Side-chain replacements in a nanobody against ribosomal protein uL29

The starting design was a 124-residue nanobody (VHH) that set all three of its binding loops against a mostly helical surface of the large ribosomal subunit protein uL29 from Clostridia. The structures and outcomes described here are a structural model's predictions, plausible but never measured.

Target sequence: MKAKDYNAKLAKMTLDELKKEENELKAQLFKLRFQQATTAMENPTQLKFVKRDIARVKTAIKKLEIAQQAENA

Starting nanobody: EVQLVESGGGLVQPGGSLRLSCAASGFPFFMYYMGWFRQAPGQEREFVALISRVGDSTDYSDSAKGRFTISRDNAKNTVYLQMNSLKPEDTGVYFCAASGVFTRRFRAEDADYWGQGTQVTVSS

In silico complex, binder last:
Amino acid sequence: MKAKDYNAKLAKMTLDELKKEENELKAQLFKLRFQQATTAMENPTQLKFVKRDIARVKTAIKKLEIAQQAENA
Amino acid sequence: EVQLVESGGGLVQPGGSLRLSCAASGFPFFMYYMGWFRQAPGQEREFVALISRVGDSTDYSDSAKGRFTISRDNAKNTVYLQMNSLKPEDTGVYFCAASGVFTRRFRAEDADYWGQGTQVTVSS
């Protein structure tokens, strides 16, 4: 998915949904790293996409937490 | 160019089986939740099945549970729907769909990409 489209979908998600998305991506990352370590096969494109999207989800979570803090202030 | 191409539909007798395939290209398939929907004439598209990115979690509509099995092969960029014990009410066009974000329940509006559909007809 293009960055613009992915970030737009993240912006519509709740904090709980974003944390679940992060957990799913981290689980996928763990499986890819395990495969690389045990088979000596590289999945550089897959690793790149997963790491990139984890960073995007973390950014979306931080933005939402900041917005909620401002609302509660 | 994103493409989802369904195949494996056809005419089958009640109680029969079909296996649908959906070949994907033009996007990072392994980063997408995949699902199947179906549509009978004059009806809305209905959720049938969902599978997670790695294939370790699935969900089904009440009408599909116990009869249909969704699976995927990320090496072949393909998602499958094995349909057993088919009934006349299963008749319709079956669509492959993809969502780039986590979804607990795959709604039609969550889909980023749709296939063209494959006809399944269950006729006595």
């Amino acid at each position: 998915m293009k960055a613009k489209d992915y970030n737009a979908k993240l912006a519509k998600m709740t904090l709980d949904e974003l944390k679940k998305e992060e957990n799913e991506l981290k689980a996928q990352l763990f499986k890819l790293r395990f495969q690389q370590a045990t088979t000596a096969m590289e999945n550089p494109t897959q690793l790149k996409f997963v790491k990139r999207d984890i960073a995007r989800v973390k950014t979306a979570i931080k933005k939402l937490e900041i917005a909620q803090q401002a609302e509660n202030a | 160019e994103v493409q989802l191409v369904e195949s494996g539909g056809g005419l089958v007798q009640p109680g029969g089986s079909l296996r649908l395939s959906c070949a994907a290209s033009g996007f990072p398939f392994f980063m997408y939740y995949m699902g199947w929907f179906r549509q009978a004439p004059g009806q809305e598209r209905e959720f049938v099945a969902l599978i997670s990115r790695v294939g370790d979690s699935t969900d089904y509509s009440d009408s599909a549970k116990g009869r249909f099995t969704i699976s995927r092969d990320n090496a072949k960029n393909t998602v499958y729907l094995q349909m057993n014990s088919l009934k006349p009410e299963d008749t319709g066009v079956y669509f492959c769909a993809a969502s780039g974000v986590f979804t607990r329940r795959f709604r039609a509006e969550d889909a980023d990409y749709w296939g063209q559909g494959t006809q399944v007809t269950v006729s006595s």

Numbering is sequential along each chain and follows no antibody scheme. In CDR1, Pro28, Phe30 and Met31 gathered around target Phe49, while Tyr32 lay against target Met1. In CDR2, Arg53 formed a salt bridge with target Glu21, and Val54 rested on target Gln28 and Lys31. In CDR3, Val101 met target Tyr6, Lys9 and Met13, Phe102 covered target Lys20 and Glu21, and Asp112 paired with target Lys9. This design was the first lead, and each new design was built on and compared with the current lead.

The first design changed Met31 to Ile, Tyr33 to Arg and Val54 to Ile. Met31 had touched target Phe49, Val50 and Asp53, Tyr33 had grazed target Glu21 and Glu24, and Val54 had met target Gln28 and Lys31. The prediction read as a large loss in affinity. The model found no reliable placement for the nanobody, so contacts could not show which replacement was responsible.

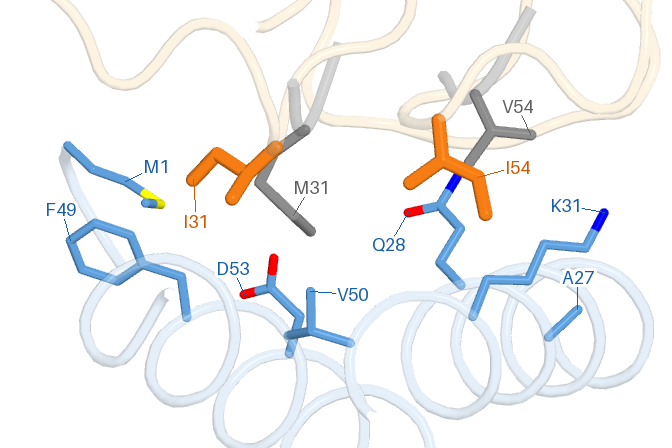
Met31 to Ile and Val54 to Ile near target Gln28, Lys31 and Phe49, with old side chains gray, new ones orange and target residues blue. Throughout, dashed lines are the polar contacts of just the one model drawn; a bond that most other predictions lack is treated as absent in the text.

The next design changed Tyr33 to Ser and Arg104 to Ser. Tyr33 had brushed target Glu21 and Glu24, and Arg104 had stood near the like charge of target Lys20. Given these replacements, the model expected essentially unaltered binding, and neither was kept. Ser33 made no lasting contact, and Ser104 just reached target Lys20. Binder Ser52 and Arg53 gained contacts with target Glu24, while binder Phe102 lost its packing against target Lys20 and Glu21, so gains and losses may have cancelled.

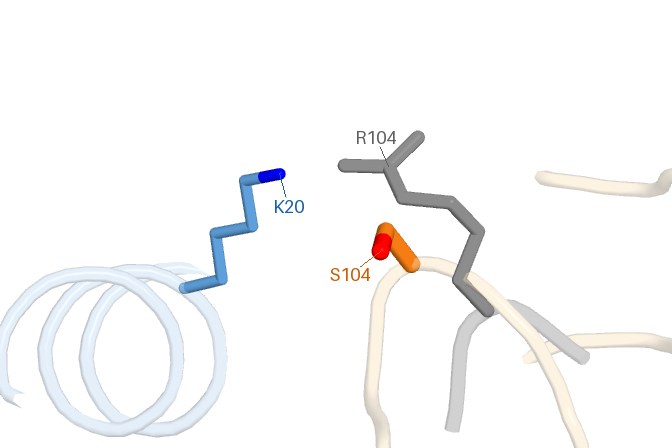
Arg104 to Ser beside target Lys20.

Ser52 to Asn altered a CDR2 residue that had no stable contact with the target. With this replacement, the nanobody was predicted to bind more readily, and the design became the current lead. Asn52 lightly touched target Glu24. Its longer amide side chain may have brought a hydrogen-bond donor nearer the carboxylate, though so faint a contact was only a partial explanation.

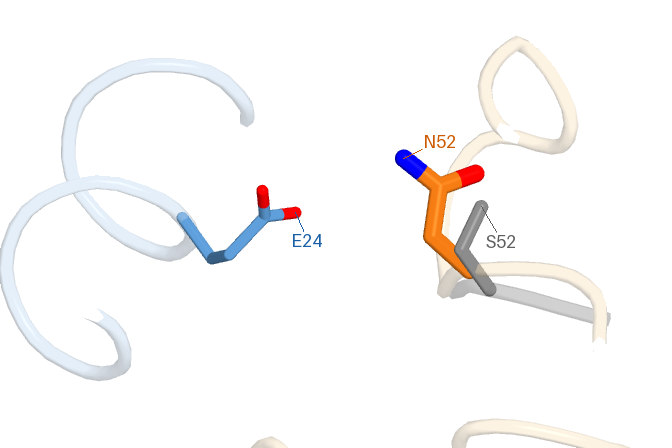
Ser52 to Asn beside target Glu24.

Phe30 to Leu, Val54 to Tyr and Phe102 to Tyr came together. Phe30 had rested on target Gln46 and Phe49, with a backbone hydrogen bond to target Gln28. Val54 had met target Gln28 and Lys31, and Phe102 had covered target Lys20 and Glu21. Where these replacements were made, predicted affinity fell steeply. No dependable complex emerged. A lost ring at position 30 or crowding at 54 was a possible cause, but neither was tested alone.

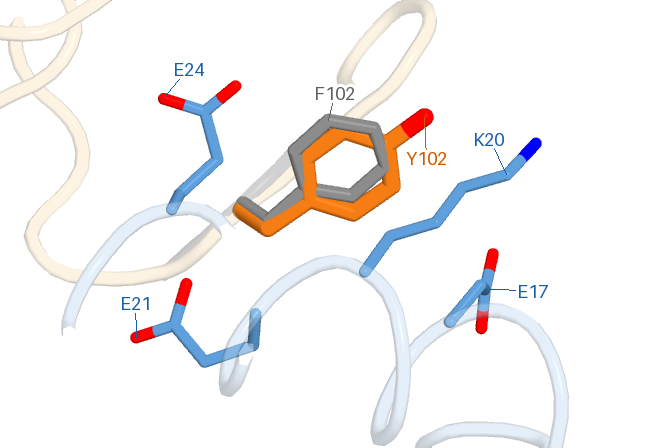
Phe102 to Tyr near target Glu17, Lys20, Glu21 and Glu24.

Another design combined Met31 to Phe, Val101 to Ser and Arg104 to Ser. Met31 had occupied the patch around target Phe49, Val101 had nestled against target Tyr6, Lys9 and Met13, and Arg104 had neighboured target Lys20. Against the current lead, this variant lost heavily on predicted affinity. Its position on the target was uncertain. A rigid ring at 31 and a small polar group at 101 may have disturbed both nonpolar patches.

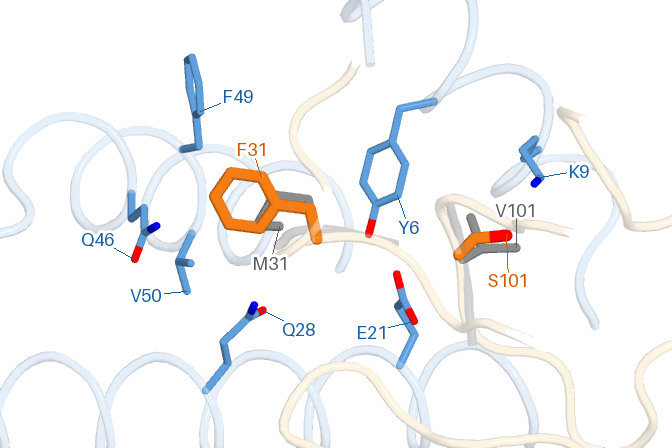
Met31 to Phe and Val101 to Ser near target Tyr6, Lys9, Phe49 and Val50.

Tyr33 to Arg was then paired with Asn52 to Ser. In the current lead, Tyr33 hydrogen-bonded to target Glu24, which Asn52 also grazed. The model's verdict was a probable large drop in affinity, with no trustworthy binding pose. Undoing the Asn52 gain probably contributed, and arginine may have been a poor substitute for the ring despite the acidic residues nearby.

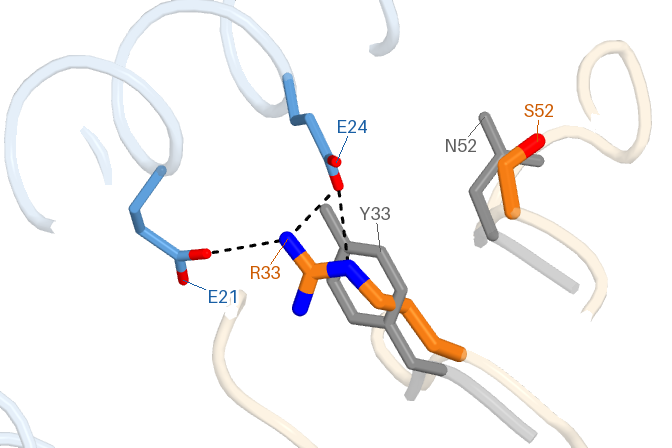
Tyr33 to Arg and Asn52 to Ser near target Glu21 and Glu24.

The following design joined Tyr33 to Arg with Gly100 to Ser. Tyr33 had bonded to target Glu24, and Gly100 in CDR3 had skimmed target Met1, Tyr6 and Glu21. Given this pair, the model expected greatly diminished binding and could not settle on a complex. Every design containing Arg33 had fared badly, which cast suspicion on it, although a side chain at 100 might also have strained the loop.

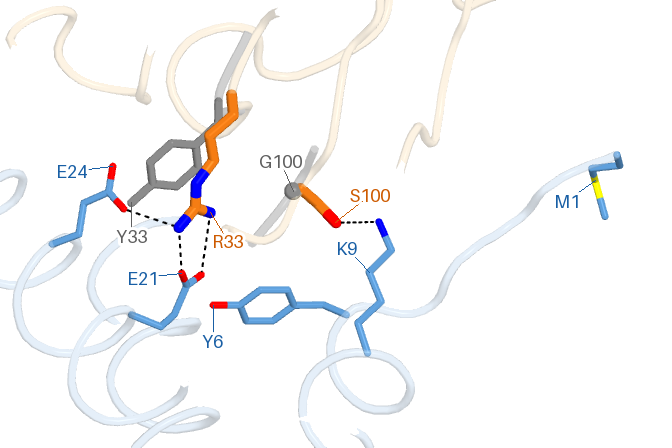
Gly100 to Ser and Tyr33 to Arg near target Met1, Tyr6, Glu21 and Glu24.

Tyr33 to Lys changed the same hydrogen-bond partner of target Glu24, this time alone. Carrying lysine, the nanobody was predicted to bind less readily. Lys33 did not stay in touch with the target. Opposite charge was apparently not enough here, perhaps because a long, well-solvated chain was costly to hold in the interface.

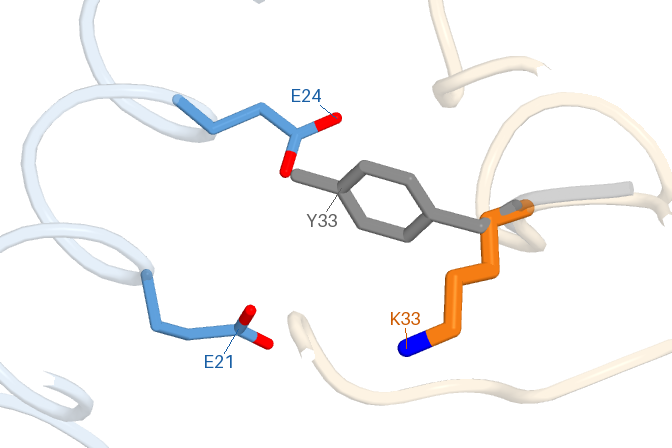
Tyr33 to Lys near target Glu21 and Glu24.

Next came Tyr33 to His, Gly100 to Leu and Phe102 to Leu. Tyr33 had bonded to target Glu24, Gly100 had skimmed target Met1, Tyr6 and Glu21, and Phe102 had lain across target Lys20 and Glu21. With these in place, computed affinity dropped sharply, and the binding geometry was unresolved. Bulk in place of glycine and the loss of a flat ring at 102 were both plausible causes.

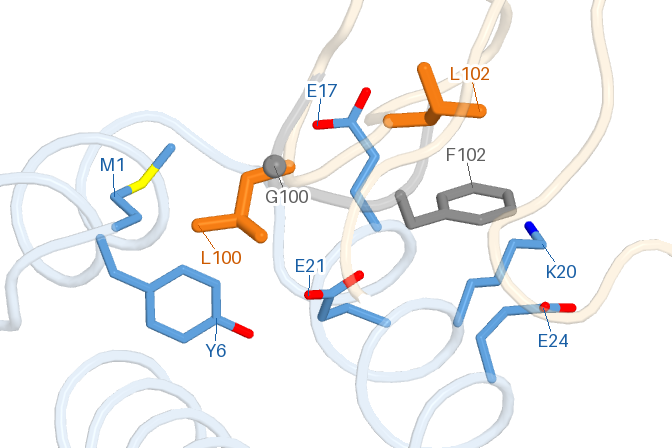
Phe102 to Leu and Gly100 to Leu, overlaid on the earlier design's pose, near target Met1, Tyr6, Lys20 and Glu21.

A CDR1 design changed Pro28 to Val, Phe30 to Asp and Met31 to Val. All three original residues had pressed against target Phe49. Compared with the current lead, the variant fell far behind on predicted affinity and could not be placed with confidence. The hydrophobic cluster had probably been dismantled, with aspartate bringing a charge that would be costly to bury.

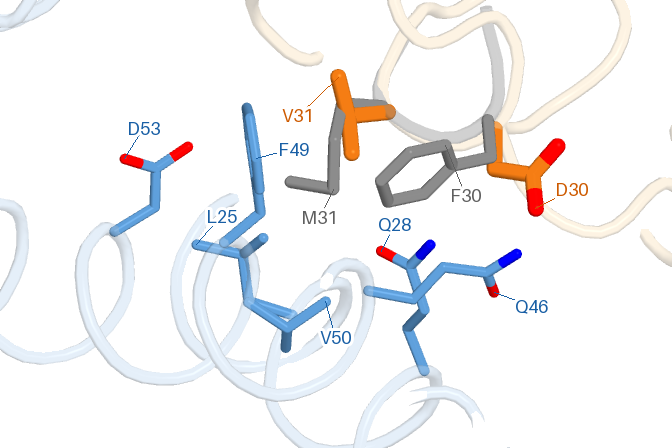
Met31 to Val and Phe30 to Asp, overlaid on the earlier design's pose, near target Gln46, Phe49, Val50 and Asp53.

Tyr32 to Leu replaced the CDR1 ring that lay against target Met1. The prediction pointed to a loss in affinity. Leu32 made no persistent contact, and although binder Phe27 now met target Met1 and binder Phe30 leaned on target Gln28, these contacts did not compensate. Leucine likely lacked the reach and broad face of tyrosine.

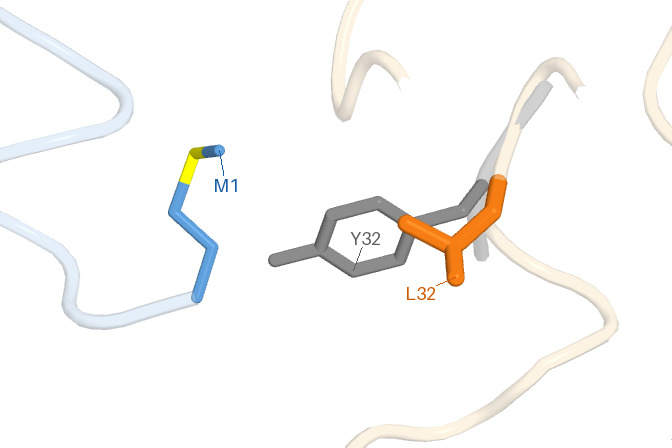
Tyr32 to Leu beside target Met1.

In CDR3, Ser99 to Phe accompanied Phe102 to Leu. Ser99 had made no regular target contact, while Phe102 had covered target Lys20 and Glu21. Given both replacements, the model expected much weaker binding. It offered no reliable arrangement of the two proteins. A large ring at 99 may have crowded the loop, or leucine may have covered the target helix less well than phenylalanine.

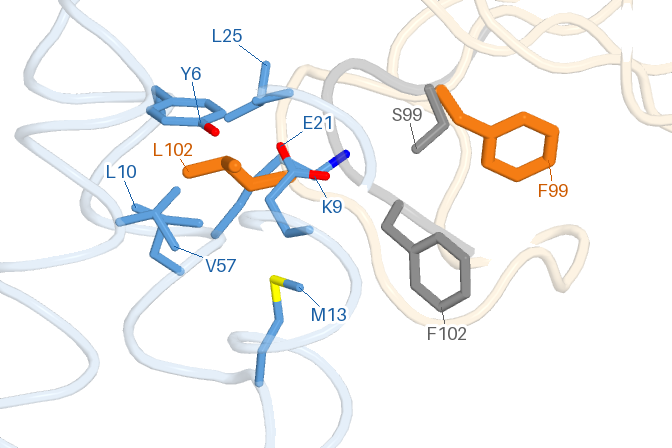
Phe102 to Leu and Ser99 to Phe, overlaid on the earlier design's pose, near target Tyr6, Lys9, Met13 and Glu21.

Ser99 to Asp was combined with Asp110 to Trp. Ser99 had lacked a consistent partner, while Asp110, also in CDR3, had made a backbone hydrogen bond with target Lys9. With this pair, the nanobody was predicted to bind less readily. Asp99 gained a salt bridge to target Lys9 and Trp110 kept the backbone bond, so the contacts did not explain the result. Partly burying a new charge may have cost more than the pairing returned.

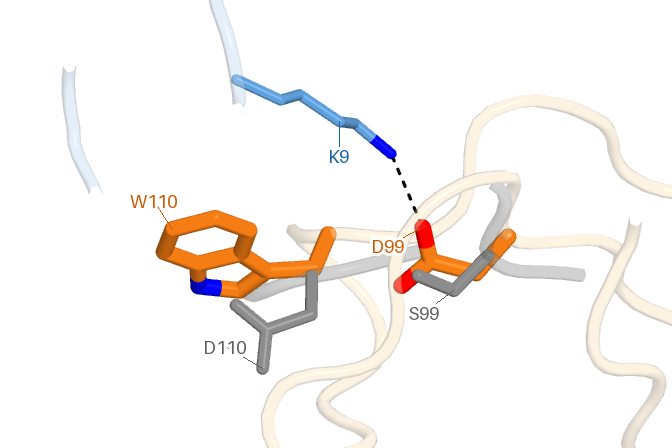
Asp110 to Trp and Ser99 to Asp beside target Lys9.

Another design changed Tyr33 to Phe and Val54 to Ile. Tyr33 had hydrogen-bonded to target Glu24, and Val54 had rested on target Gln28 and Lys31. Where these replacements were made, predicted affinity climbed, and both joined Asn52 in the current lead. Phe33 lay against target Glu24, and Ile54 kept valine's partners. Asn52 now hydrogen-bonded to target Glu24, which may have made the tyrosine hydroxyl dispensable, while isoleucine may have filled its site more fully. Neither replacement could be credited alone.

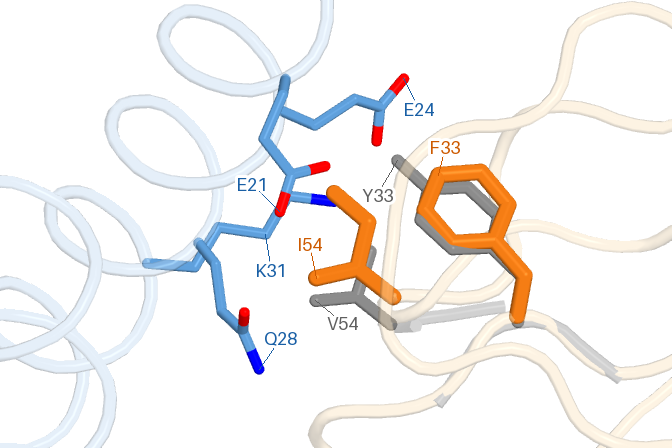
Val54 to Ile and Tyr33 to Phe near target Glu21, Glu24, Gln28 and Lys31.

Met31 to Phe, Asn52 to Ser and Asp56 to Ser followed. Met31 had touched target Phe49, Val50 and Asp53, Asn52 had bonded to target Glu24, and Asp56 in CDR2 had formed a salt bridge with target Lys31. Against the current lead, this variant lost by a wide margin on computed affinity. Phe31 met target Gln46, Phe49 and Val50, but binder Phe30 came off target Phe49 and binder Tyr32 off target Met1. Ser52 only grazed target Glu24, and Ser56 found no partner. The new ring probably displaced its neighbours, and the lost polar bonds may have added to the cost.

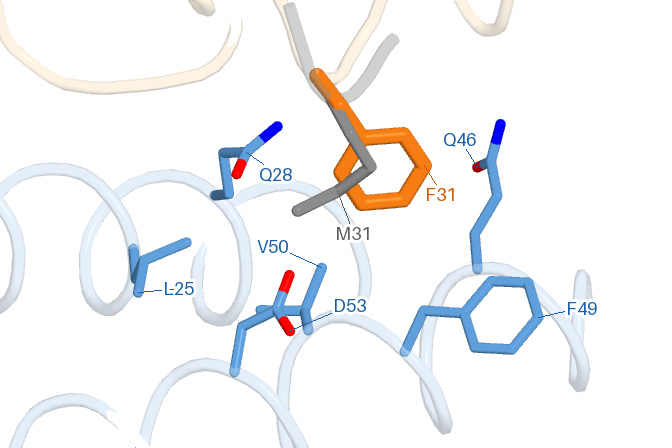
Met31 to Phe near target Gln46, Phe49, Val50 and Asp53.

Phe102 to Gln was paired with Asp112 to Val. Phe102 had lain across target Lys20 and Glu21, and Asp112 had touched target Met1 and formed a salt bridge with target Lys9. The prediction read as a large loss in affinity, with the nanobody's position left in doubt. Giving up both an aromatic face and a charge pair may have loosened the hold of CDR3.

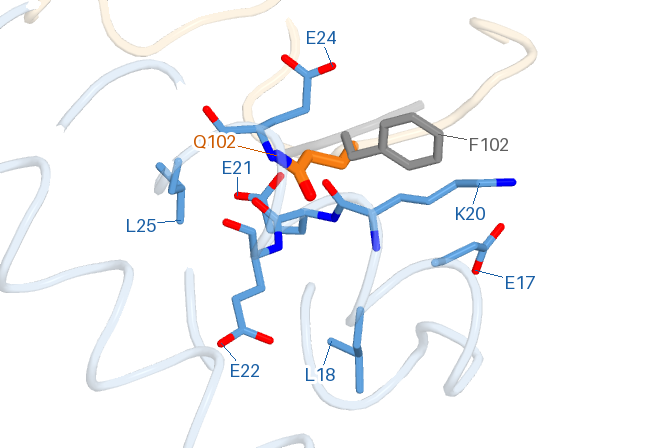
Phe102 to Gln, overlaid on the earlier design's pose, near target Glu17, Lys20, Glu21 and Glu24.

A CDR3 design changed Ser99 to Thr, Phe102 to Tyr and Ala108 to Pro. Ser99 had brushed target Lys9, Phe102 had covered target Lys20 and Glu21, and Ala108 had made no lasting contact. Given these replacements, the model expected improved binding, and the design became the current lead. Thr99 hydrogen-bonded to target Lys9, and Tyr102 kept the ring's contacts and the backbone bond to target Glu21, while binder Arg104 no longer rested on target Lys20. Pro108 stayed off the target but may have stiffened the loop. The share of each replacement was unknown.

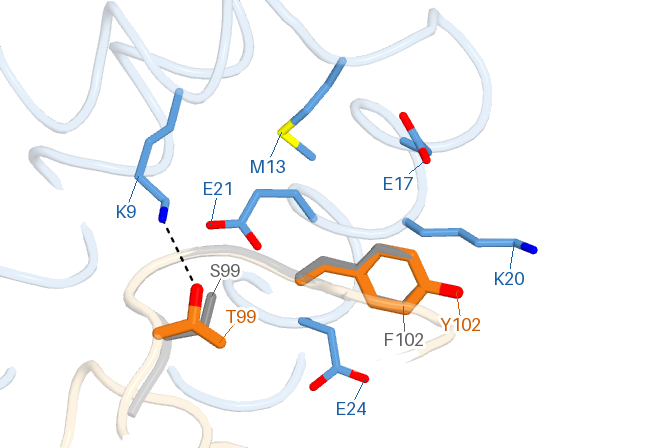
Phe102 to Tyr and Ser99 to Thr near target Lys9, Met13, Lys20 and Glu21.

That design was the best overall, carrying Phe33, Asn52, Ile54, Thr99, Tyr102 and Pro108. It was predicted to bind far better than the starting nanobody, and its interface was modelled with confidence.

Final nanobody: EVQLVESGGGLVQPGGSLRLSCAASGFPFFMYFMGWFRQAPGQEREFVALINRIGDSTDYSDSAKGRFTISRDNAKNTVYLQMNSLKPEDTGVYFCAATGVYTRRFRPEDADYWGQGTQVTVSS

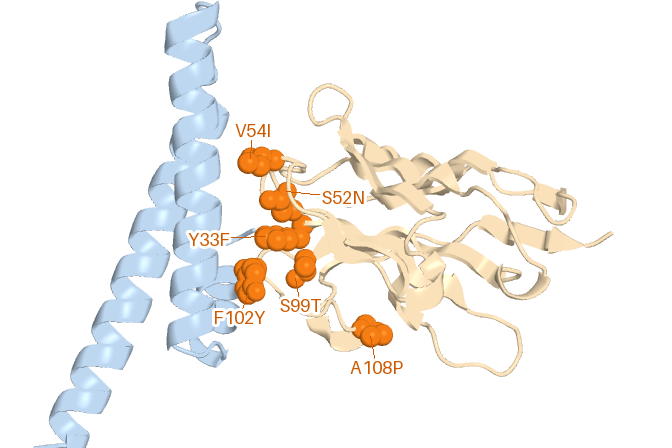
The whole final complex, with the target pale blue, the nanobody pale orange and side chains that differ from the start as orange spheres.

The predictions favored a binder with a nonpolar cluster of Pro28, Phe30 and a flexible Met31 around target Phe49, and a Tyr32 ring on target Met1. Along the acidic stretch of helix, they favored Phe33 and the hydrogen-bonding Asn52 at target Glu24, Arg53 paired with target Glu21, and an aromatic ring at 102 over target Lys20 and Glu21. Branched aliphatic side chains suited position 54, against target Gln28 and Lys31, and position 101, against target Tyr6 and Met13. Target Lys9 was best served by a small hydroxyl side chain at 99, the backbone bond from 110 and the charge of Asp112.

The predictions weighed against lysine at 33 and leucine at 32, each tested alone. On the weaker evidence of combined replacements, they also disfavored arginine at 33, a ring or branched chain at 31, any residue tried in place of Gly100, and losing the ring at 30 or 102. Overall, they favored modest refinements that kept the existing packing over added charge or large increases in bulk.